Designing an antibody Fv against the CinA protein

The starting design is an antibody Fv, made of heavy-chain (HC) and light-chain (LC) variable domains, that sits on a largely helical surface of CinA.

Target sequence: MISKKKITISVAESCTGGLLGAAITSVPGSSEYFFGGVVTYSNDSKENILKVQKSSMMMNGAVSKETAESMASGVRELFGTDIAISITGIAGPGGGTDVKPVGLVWMGVSTKDGNFAKKFNFKGNRDKIRSSAVDSALRLLIETINDLG

Starting design: VH: DVQLQESGPSLVKPSQTLSLTCSVTGDSITSDYWSWIRKFPGNRLEYMGYVNYEGRTIYNPSLKSRISITRDTSKNQYYLDLNSVTTEDTATYYCANDDTGYWGQGTLVTVSA VL: DIVLTQSPATLSVTPGNSVSLSCRASQSIILFLHWYQQKSHESPRLLIKFLSTRASGIPSRFSGSGSGTDFTLSINSVETEDFGMYFCQQIFSRNDTFGGGTKLEIK

Co-folded model of the target and the binder:
């Protein structure tokens, strides 16, 4: 049984492609607290599955504070969990711009207290950026759990 | 590649403040978690605390009244201050990067009159 | 505080054989456990992060597993460079703690 924290979690992934969910489910018994997640790799899937507004993504981009928060809120509602973490970013090697470079990752958090997002700028190749994003998401998750407790 | 180097005095008198510097190269201390850990005689490790990418700190509760971790992002350094030391604070002190899992080489600090 | 109990305190092994090192947490820490190796006169080095993920550059003979309170570091076919101290660390609580260590030595 998870410690004294009876908290449920869900995830929404884009650039990490399911790696966060895989890390969480590597623990036997994780189904007691991990309700599931989605990989919304395209903008259409973010809209259709997580109800991220298309107009917001057109204005702010898929890799943005607003999109990360909407993804987290959407998946939290979809699975009915206490906490949701979302990841959207540019893992490279292409897809970056001067304003939004390769390695830019936004992570959204949704709880009963509201939504927020954190910005990260990871270095390295595609694999390193993706693995660093998973590590940071796990730390953000435990920080969020501890802040609620 | 990330490298960490501890610097500071090797001898501190009881009741004084132990102050150490961690100099970081190869990455910015504004990205990740940067910690202090110490190893006592007899191989016991104690996690002292960290400063994260936003400057938020978390301290070991057993040290909370005596410990301060700060940073200077312009120098890419972070610091340990441990107040009111006793001989029981004699240890090898390490700075470490949590993401890469690399530690500095460590610096032995002896607390003695 | 979360107490990590490592066992055995010392484990003697002939190179080429496989071993398992135990770390038990006083409460569930989910996947928030790291494993470190420290050789004589060296700094600790991260081996396994978040229960089972090998750190960069760590050979595949090292693996981690566990169930939230009972964790195992496995070393398949121990090599001579593997001898030294092994520590587990929990990062679940704000007060991170380490286990007391297991010394891996040549038989």
């Amino acid at each position: 049984m998870i410690s004294k924290k009876k908290i449920t979690i869900s995830v929404a992934e884009s650039c990490t492609g399911g790696l966060l969910g895989a890390a969480i489910t590597s623990v036997p018994g994780s189904s007691e607290y991990f309700f599931g997640g989605v990989v919304t790799y395209s903008n259409d899937s973010k809209e259709n599955i997580l109800k991220v507004q298309k107009s917001s993504m057109m204005m702010n981009g898929a890799v943005s504070k607003e999109t990360a928060e909407s993804m987290a809120s959407g998946v939290r509602e979809l699975f009915g969990t206490d906490i949701a973490i979302s990841i959207t970013g540019i893992a490279g090697p292409g897809g970056g711009t001067d304003v939004k470079p390769v390695g830019l990752v936004w992570m959204g958090v949704s709880t009963k207290d509201g939504n927020f997002a954190k910005k990260f700028n990871f270095k390295g190749n595609r694999d390193k950026i993706r693995s660093s994003a998973v590590d940071s998401a796990l730390r953000l998750l435990i920080e969020t759990i501890n802040d609620l407790g | 590649d990330v490298q960490l180097q501890e610097s500071g005095p090797s001898l501190v008198k009881p009741s004084q403040t132990l102050s150490l510097t961690c100099s970081v190269t190869g990455d910015s201390i504004t990205s990740d978690y940067w910690s202090w850990i110490r190893k006592f005689p007899g191989n016991r490790l104690e996690y002292m605390g960290y400063v994260n990418y936003e400057g938020r700190t978390i301290y070991n509760p057993s040290l909370k009244s005596r410990i301060s971790i700060t940073r200077d992002t312009s120098k890419n350094q972070y610091y340990l201050d441990l107040n009111s030391v006793t001989t029981e604070d004699t240890a090898t002190y390490y700075c470490a990067n949590d993401d890469t899992g690399y530690w500095g080489q460590g610096t032995l600090v002896t607390v003695s009159a | 505080d979360i107490v990590l109990t490592q066992s055995p305190a010392t484990l003697s092994v002939t190179p080429g054989n496989s071993v398992s090192l135990s770390c038990r947490a006083s409460q569930s820490i989910i996947l928030f456990l790291h494993w470190y190796q420290q050789k004589s006169h060296e700094s600790p080095r991260l081996l396994i992060k978040f229960l089972s993920t090998r750190a960069s550059g760590i050979p595949s003979r090292f693996s981690g597993s566990g169930s939230g309170t009972d964790f195992t570091l496995s070393i398949n076919s121990v090599e001579t460079e593997d001898f030294g101290m092994y520590f587990c660390q929990q990062i679940f609580s704000r007060n991170d703690t380490f286990g007391g260590g297991t010394k891996l030595e040549i038989k």

All structures and outcomes here are computed predictions, with no experimental check. Residues are numbered sequentially along each chain, not by an antibody scheme.

The light chain supplies a hydrophobic patch: LC L31, F32 and F50 surround target L138, while LC F32 and F92 rest on target I142. The heavy chain's contacts are more polar. HC Y33 hydrogen-bonds to target E143, and HC E54, R56 and D98 form salt bridges with target K118, D147 and R139, respectively. Each candidate is compared with its parent, the best design so far.

1. HC Y33→R is expected to give a stronger binder and becomes the parent. The tyrosine's contacts with target R139 and E143 give way to a positive charge near R139, and HC R56 and D98 lose their salt bridges. These changes look unfavorable, so the contacts do not explain the gain.

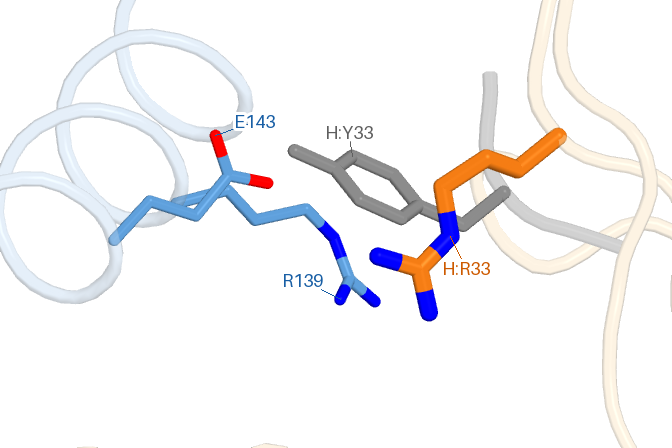
HC Y33→R beside target R139 and E143, with the old side chain gray, the new one orange and target residues blue. In every panel, a dashed line is a polar contact in that particular model; the text counts only contacts that most of the models share.

2. LC L31→F + LC F50→K makes a far poorer predicted binder and is dropped. In the parent, the leucine touches target A23 and L138, and the phenylalanine target D135 and L138. The candidate cannot be placed reliably. Disrupted packing around L138 is plausible, but neither replacement can be blamed alone.

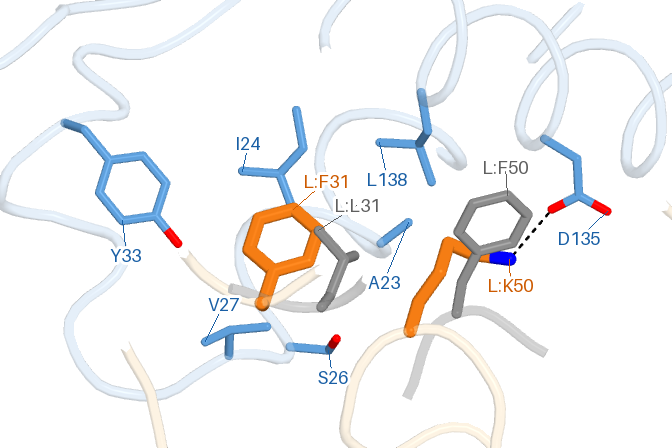
LC L31→F + LC F50→K near target A23, V27, D135 and L138.

3. HC R33→M + LC F32→D is far inferior by the score, so the parent stays. No dependable binding arrangement emerges. Putting a carboxylate where a ring covers target L138 and I142 is probably costly, though the methionine may contribute too.

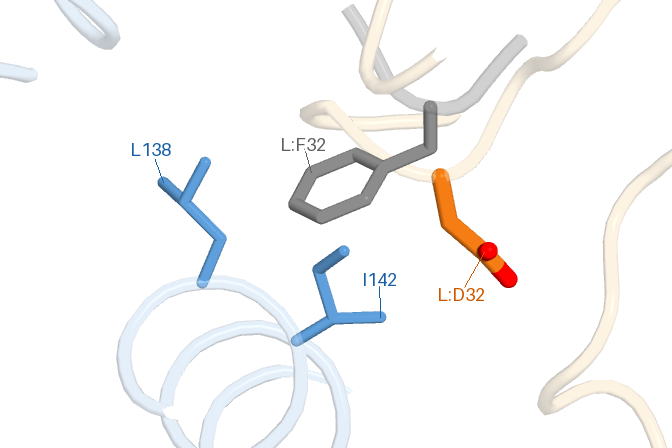
LC F32→D beside target L138 and I142.

4. With LC S28→N + LC F32→Y, the design is a better predicted binder, and both replacements carry forward. The tyrosine keeps the ring's contacts with target L138 and I142 and adds a hydrogen bond to the L138 backbone. The asparagine grazes target M1, where serine had no lasting contact, and LC I30 leaves target Y33. The hydrogen bond is an attractive explanation, but its effect is not isolated.

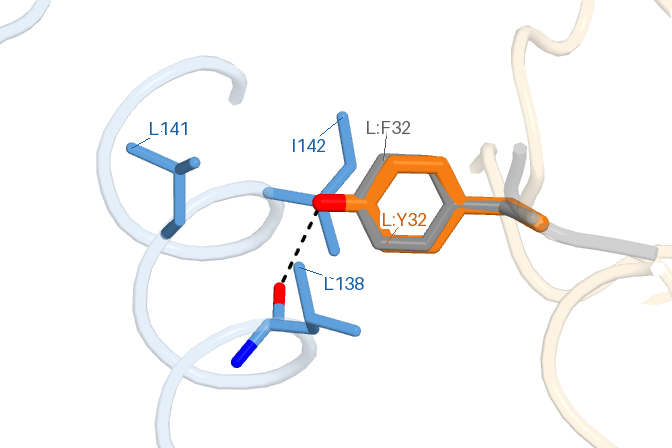
LC F32→Y with target L138, L141 and I142.

5. LC L31→Y is expected to make a much weaker binder and is set aside. Both side chains lie against target V27 and L138, so the contacts offer no clear cause. Perhaps this spot fits a branched aliphatic group better than a larger ring with a polar tip.

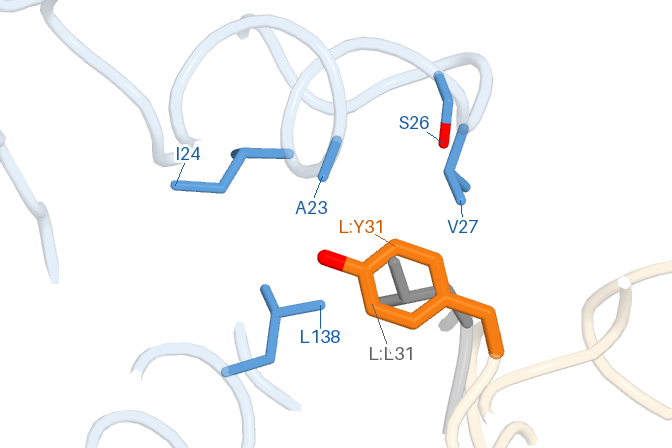
LC L31→Y among target A23, I24, S26, V27 and L138.

6. HC N52→R + HC R56→K is superior by the score and becomes the parent. Neither position previously holds a steady contact, and now both form salt bridges with target D147. Long, positive side chains appear to suit this acidic residue, although their separate contributions are unknown.

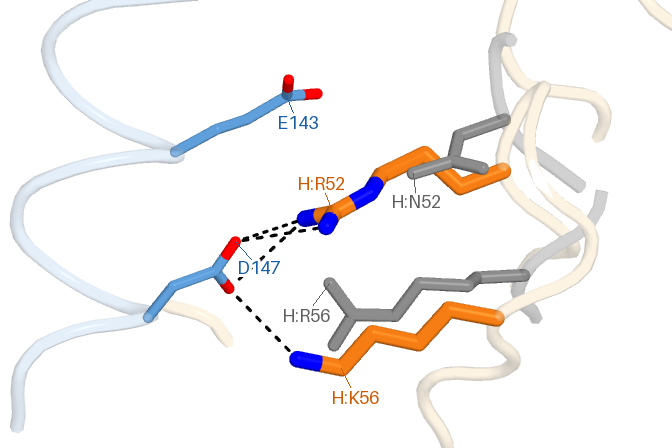
HC N52→R + HC R56→K near target E143 and D147.

7. HC W34→Y + HC E54→R yields a poorer predicted binder and is not kept. Neither position engages the target before or after, but HC K56 loses its bridge to target D147. Another positive charge may unsettle the loop, or replacing the tryptophan may alter the domain's internal packing.

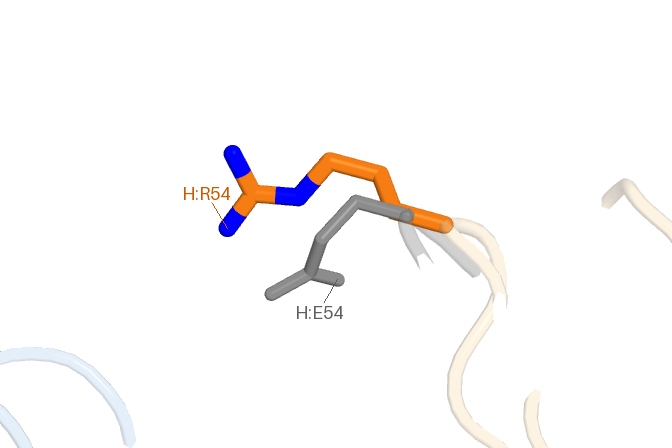
HC E54→R, with no target residue close enough to draw.

8. HC Y53→K leaves the score about level, and the parent stands. The ring's contact with target K118 disappears, and the lysine finds no partner. HC D32 now pairs with K118, while HC R52 moves near that positive charge and trades target D147 for E143. HC D99 loses a bridge to target R139. Gains and losses may roughly cancel.

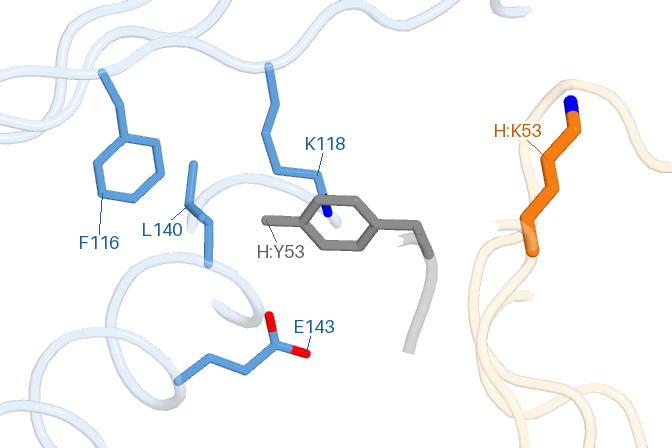
HC Y53→K near target F116, K118, L140 and E143.

9. A weaker binder is expected from HC E54→R + LC I30→L, and both are discarded. The parent's isoleucine touches target V27 and Y33, whereas leucine keeps only Y33, and LC L31 also leaves V27. HC position 54 still contacts nothing, yet HC R52 and K56 release target D147. New polar contacts with target K123, R139 and E143 apparently do not compensate. Both candidates with HC R54 lose the K56 bridge, though neither tests that arginine alone.

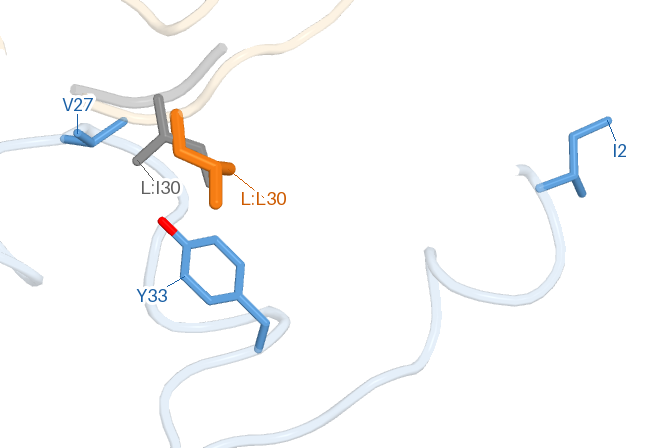
LC I30→L beside target I2, V27 and Y33.

10. LC I91→D is about equal to the parent by the score and is not adopted. Packing against target R139 becomes a salt bridge, HC D98 gains a backbone hydrogen bond with R139, and LC L31 loses target L138. A new ion pair need not help, possibly because charged groups must shed water to form it.

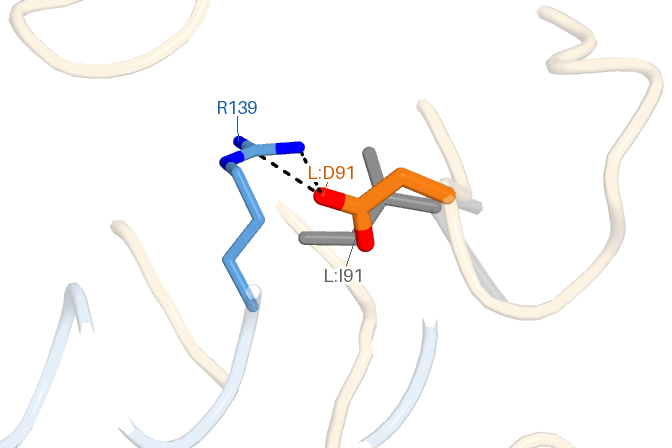
LC I91→D next to target R139.

11. LC I30→F + LC F50→D gives a much poorer predicted binder and goes no further. The parent's residues cover target V27 and Y33, and target D135 and L138, respectively; the candidate's placement is uncertain. Aspartate would remove a ring from L138 and bring negative charge toward D135, a likely penalty that cannot be separated from the other replacement.

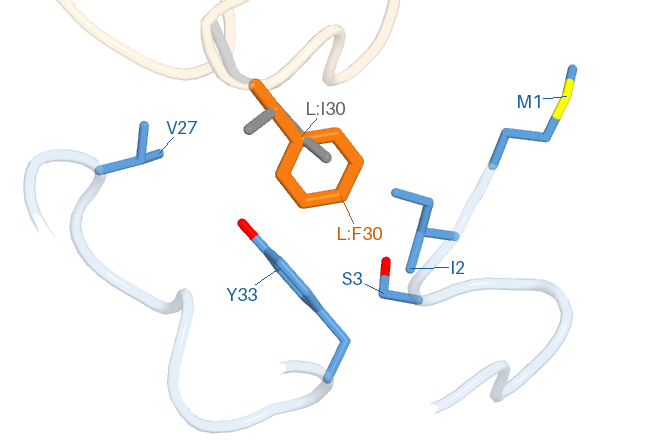
LC I30→F, with the candidate laid onto the parent's pose, near target I2, V27 and Y33.

12. LC F50→W is inferior by the score, so phenylalanine stays. Tryptophan retains contact with target D135 and L138, hydrogen-bonds to D135 and reaches target R139. These richer contacts do not account for the decline, though the larger ring may fit awkwardly.

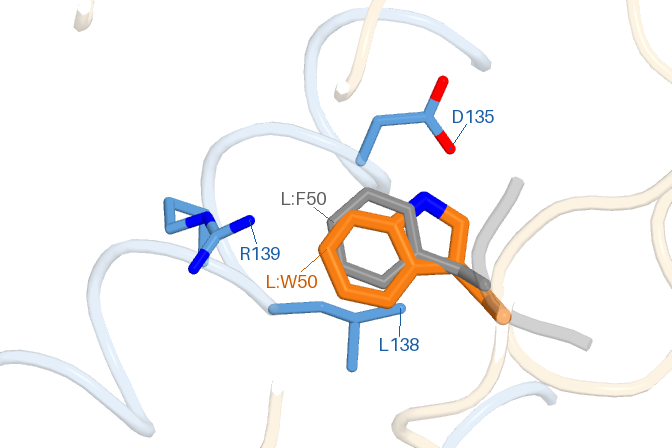
LC F50→W against target D135, L138 and R139.

13. HC R33→Y + HC R52→N, a return to the starting residues, is expected to bind more weakly, and the arginines remain. Tyrosine still lies against target R139, without the charge repulsion. However, the bridges from HC positions 52 and 56 to target D147 vanish, and LC I91 leaves R139. HC K56 may need the arginines' support to hold its bridge.

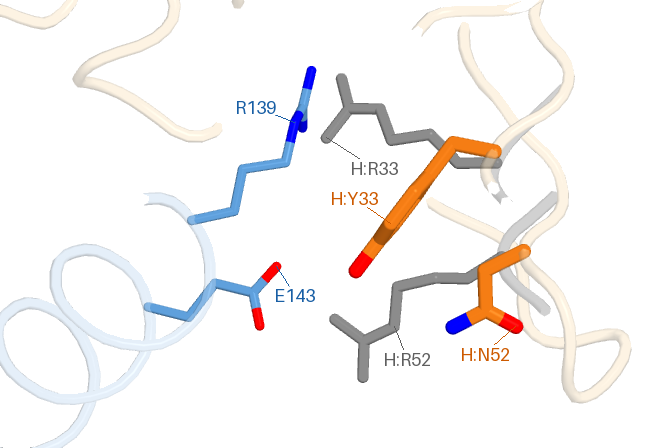
HC R33→Y + HC R52→N near target R139 and E143, with the parent laid onto the candidate's pose.

14. LC R94→D makes little difference to predicted binding, and the parent is retained. Aspartate still rests on target N146 but lacks the arginine's hydrogen bond to its backbone. Tolerance of a charge reversal suggests that neither this bond nor the positive charge matters much.

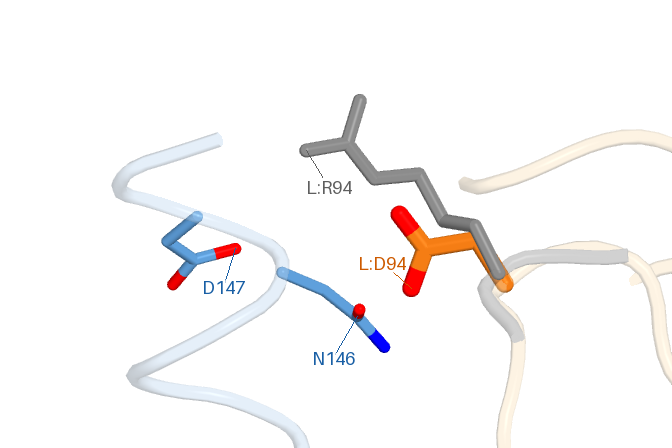
LC R94→D beside target N146 and D147.

15. HC S31→W + LC F50→R is greatly inferior by the score and is rejected. HC position 31 merely swaps a glancing contact with target K118 for one with N121. The arginine keeps contact with target D135 and L138 and bridges to D135, but sits near positive R139. Repulsion and the missing aromatic ring may outweigh the bridge, with the tryptophan's share unknown.

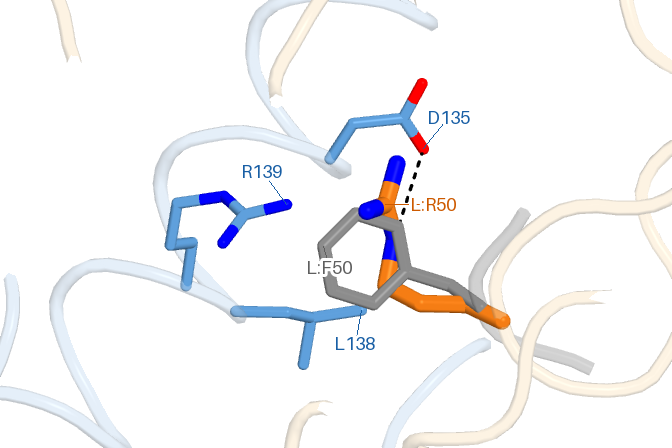
LC F50→R with target D135, L138 and R139.

16. From LC F50→P + LC I91→L comes a far poorer predicted binder, leaving the parent in place. Proline gives up target D135 and L138, and leucine only brushes target R139 and I142, where isoleucine packs against R139. LC L51 gains target A23, seemingly too little to offset the lost packing. Proline may also reshape its loop.

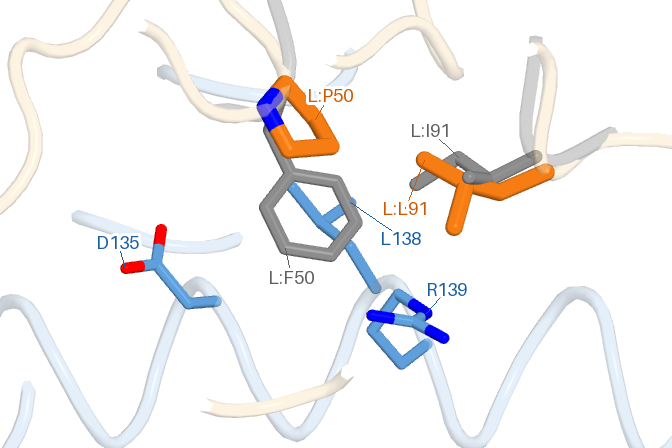
LC F50→P + LC I91→L near target D135, L138 and R139.

17. HC R33→W + LC I30→Y is expected to bind about as well as the parent and is not carried forward. Tryptophan removes the like charge near target R139 and spreads onto target F120 and E143, while tyrosine preserves the isoleucine's contacts. HC Y50 and R52 also engage E143. These gains may be offset as HC D99 and LC I91 leave R139 and LC L31 leaves target V27.

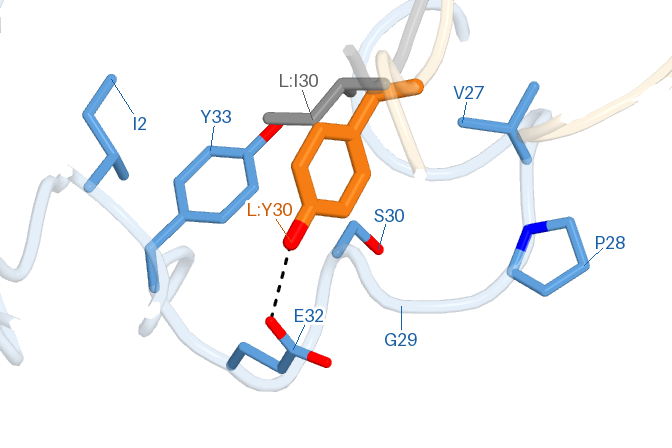
LC I30→Y near target I2, V27, P28 and Y33.

The best design overall is candidate 6, a far better predicted binder than the start, with a confidently modelled interface. It carries HC Y33→R + HC N52→R + HC R56→K + LC S28→N + LC F32→Y.

Final design: VH: DVQLQESGPSLVKPSQTLSLTCSVTGDSITSDRWSWIRKFPGNRLEYMGYVRYEGKTIYNPSLKSRISITRDTSKNQYYLDLNSVTTEDTATYYCANDDTGYWGQGTLVTVSA VL: DIVLTQSPATLSVTPGNSVSLSCRASQNIILYLHWYQQKSHESPRLLIKFLSTRASGIPSRFSGSGSGTDFTLSINSVETEDFGMYFCQQIFSRNDTFGGGTKLEIK

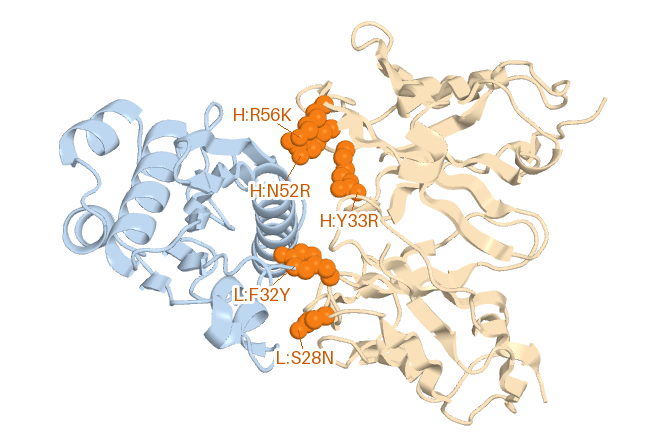
The whole final complex, with the target pale blue, the binder pale orange and side chains that differ from the start as orange spheres.

Against CinA, the predictions favor closely fitted hydrophobic cover over target L138 and I142: leucine at LC 31, phenylalanine at LC 50, and at LC 32 a tyrosine that also bonds to the target backbone. LC F92 on target I142 and the LC K49 bridge to target D135 persist, but are untested. On the heavy chain, the predictions favor positive side chains at 52 and 56 facing target D147. Arginine at HC 33 is preferred to tyrosine for reasons the contacts leave unclear. LC 91 and 94 each tolerate aspartate without benefit.

The predictions argue against tyrosine at LC 31 and tryptophan at LC 50. Paired replacements also cast doubt on phenylalanine at LC 31, aspartate at LC 32, charge or proline at LC 50, and arginine at HC 54. Extra polar contacts appear most useful when the packing around target L138 and the bridges to target D147 are preserved.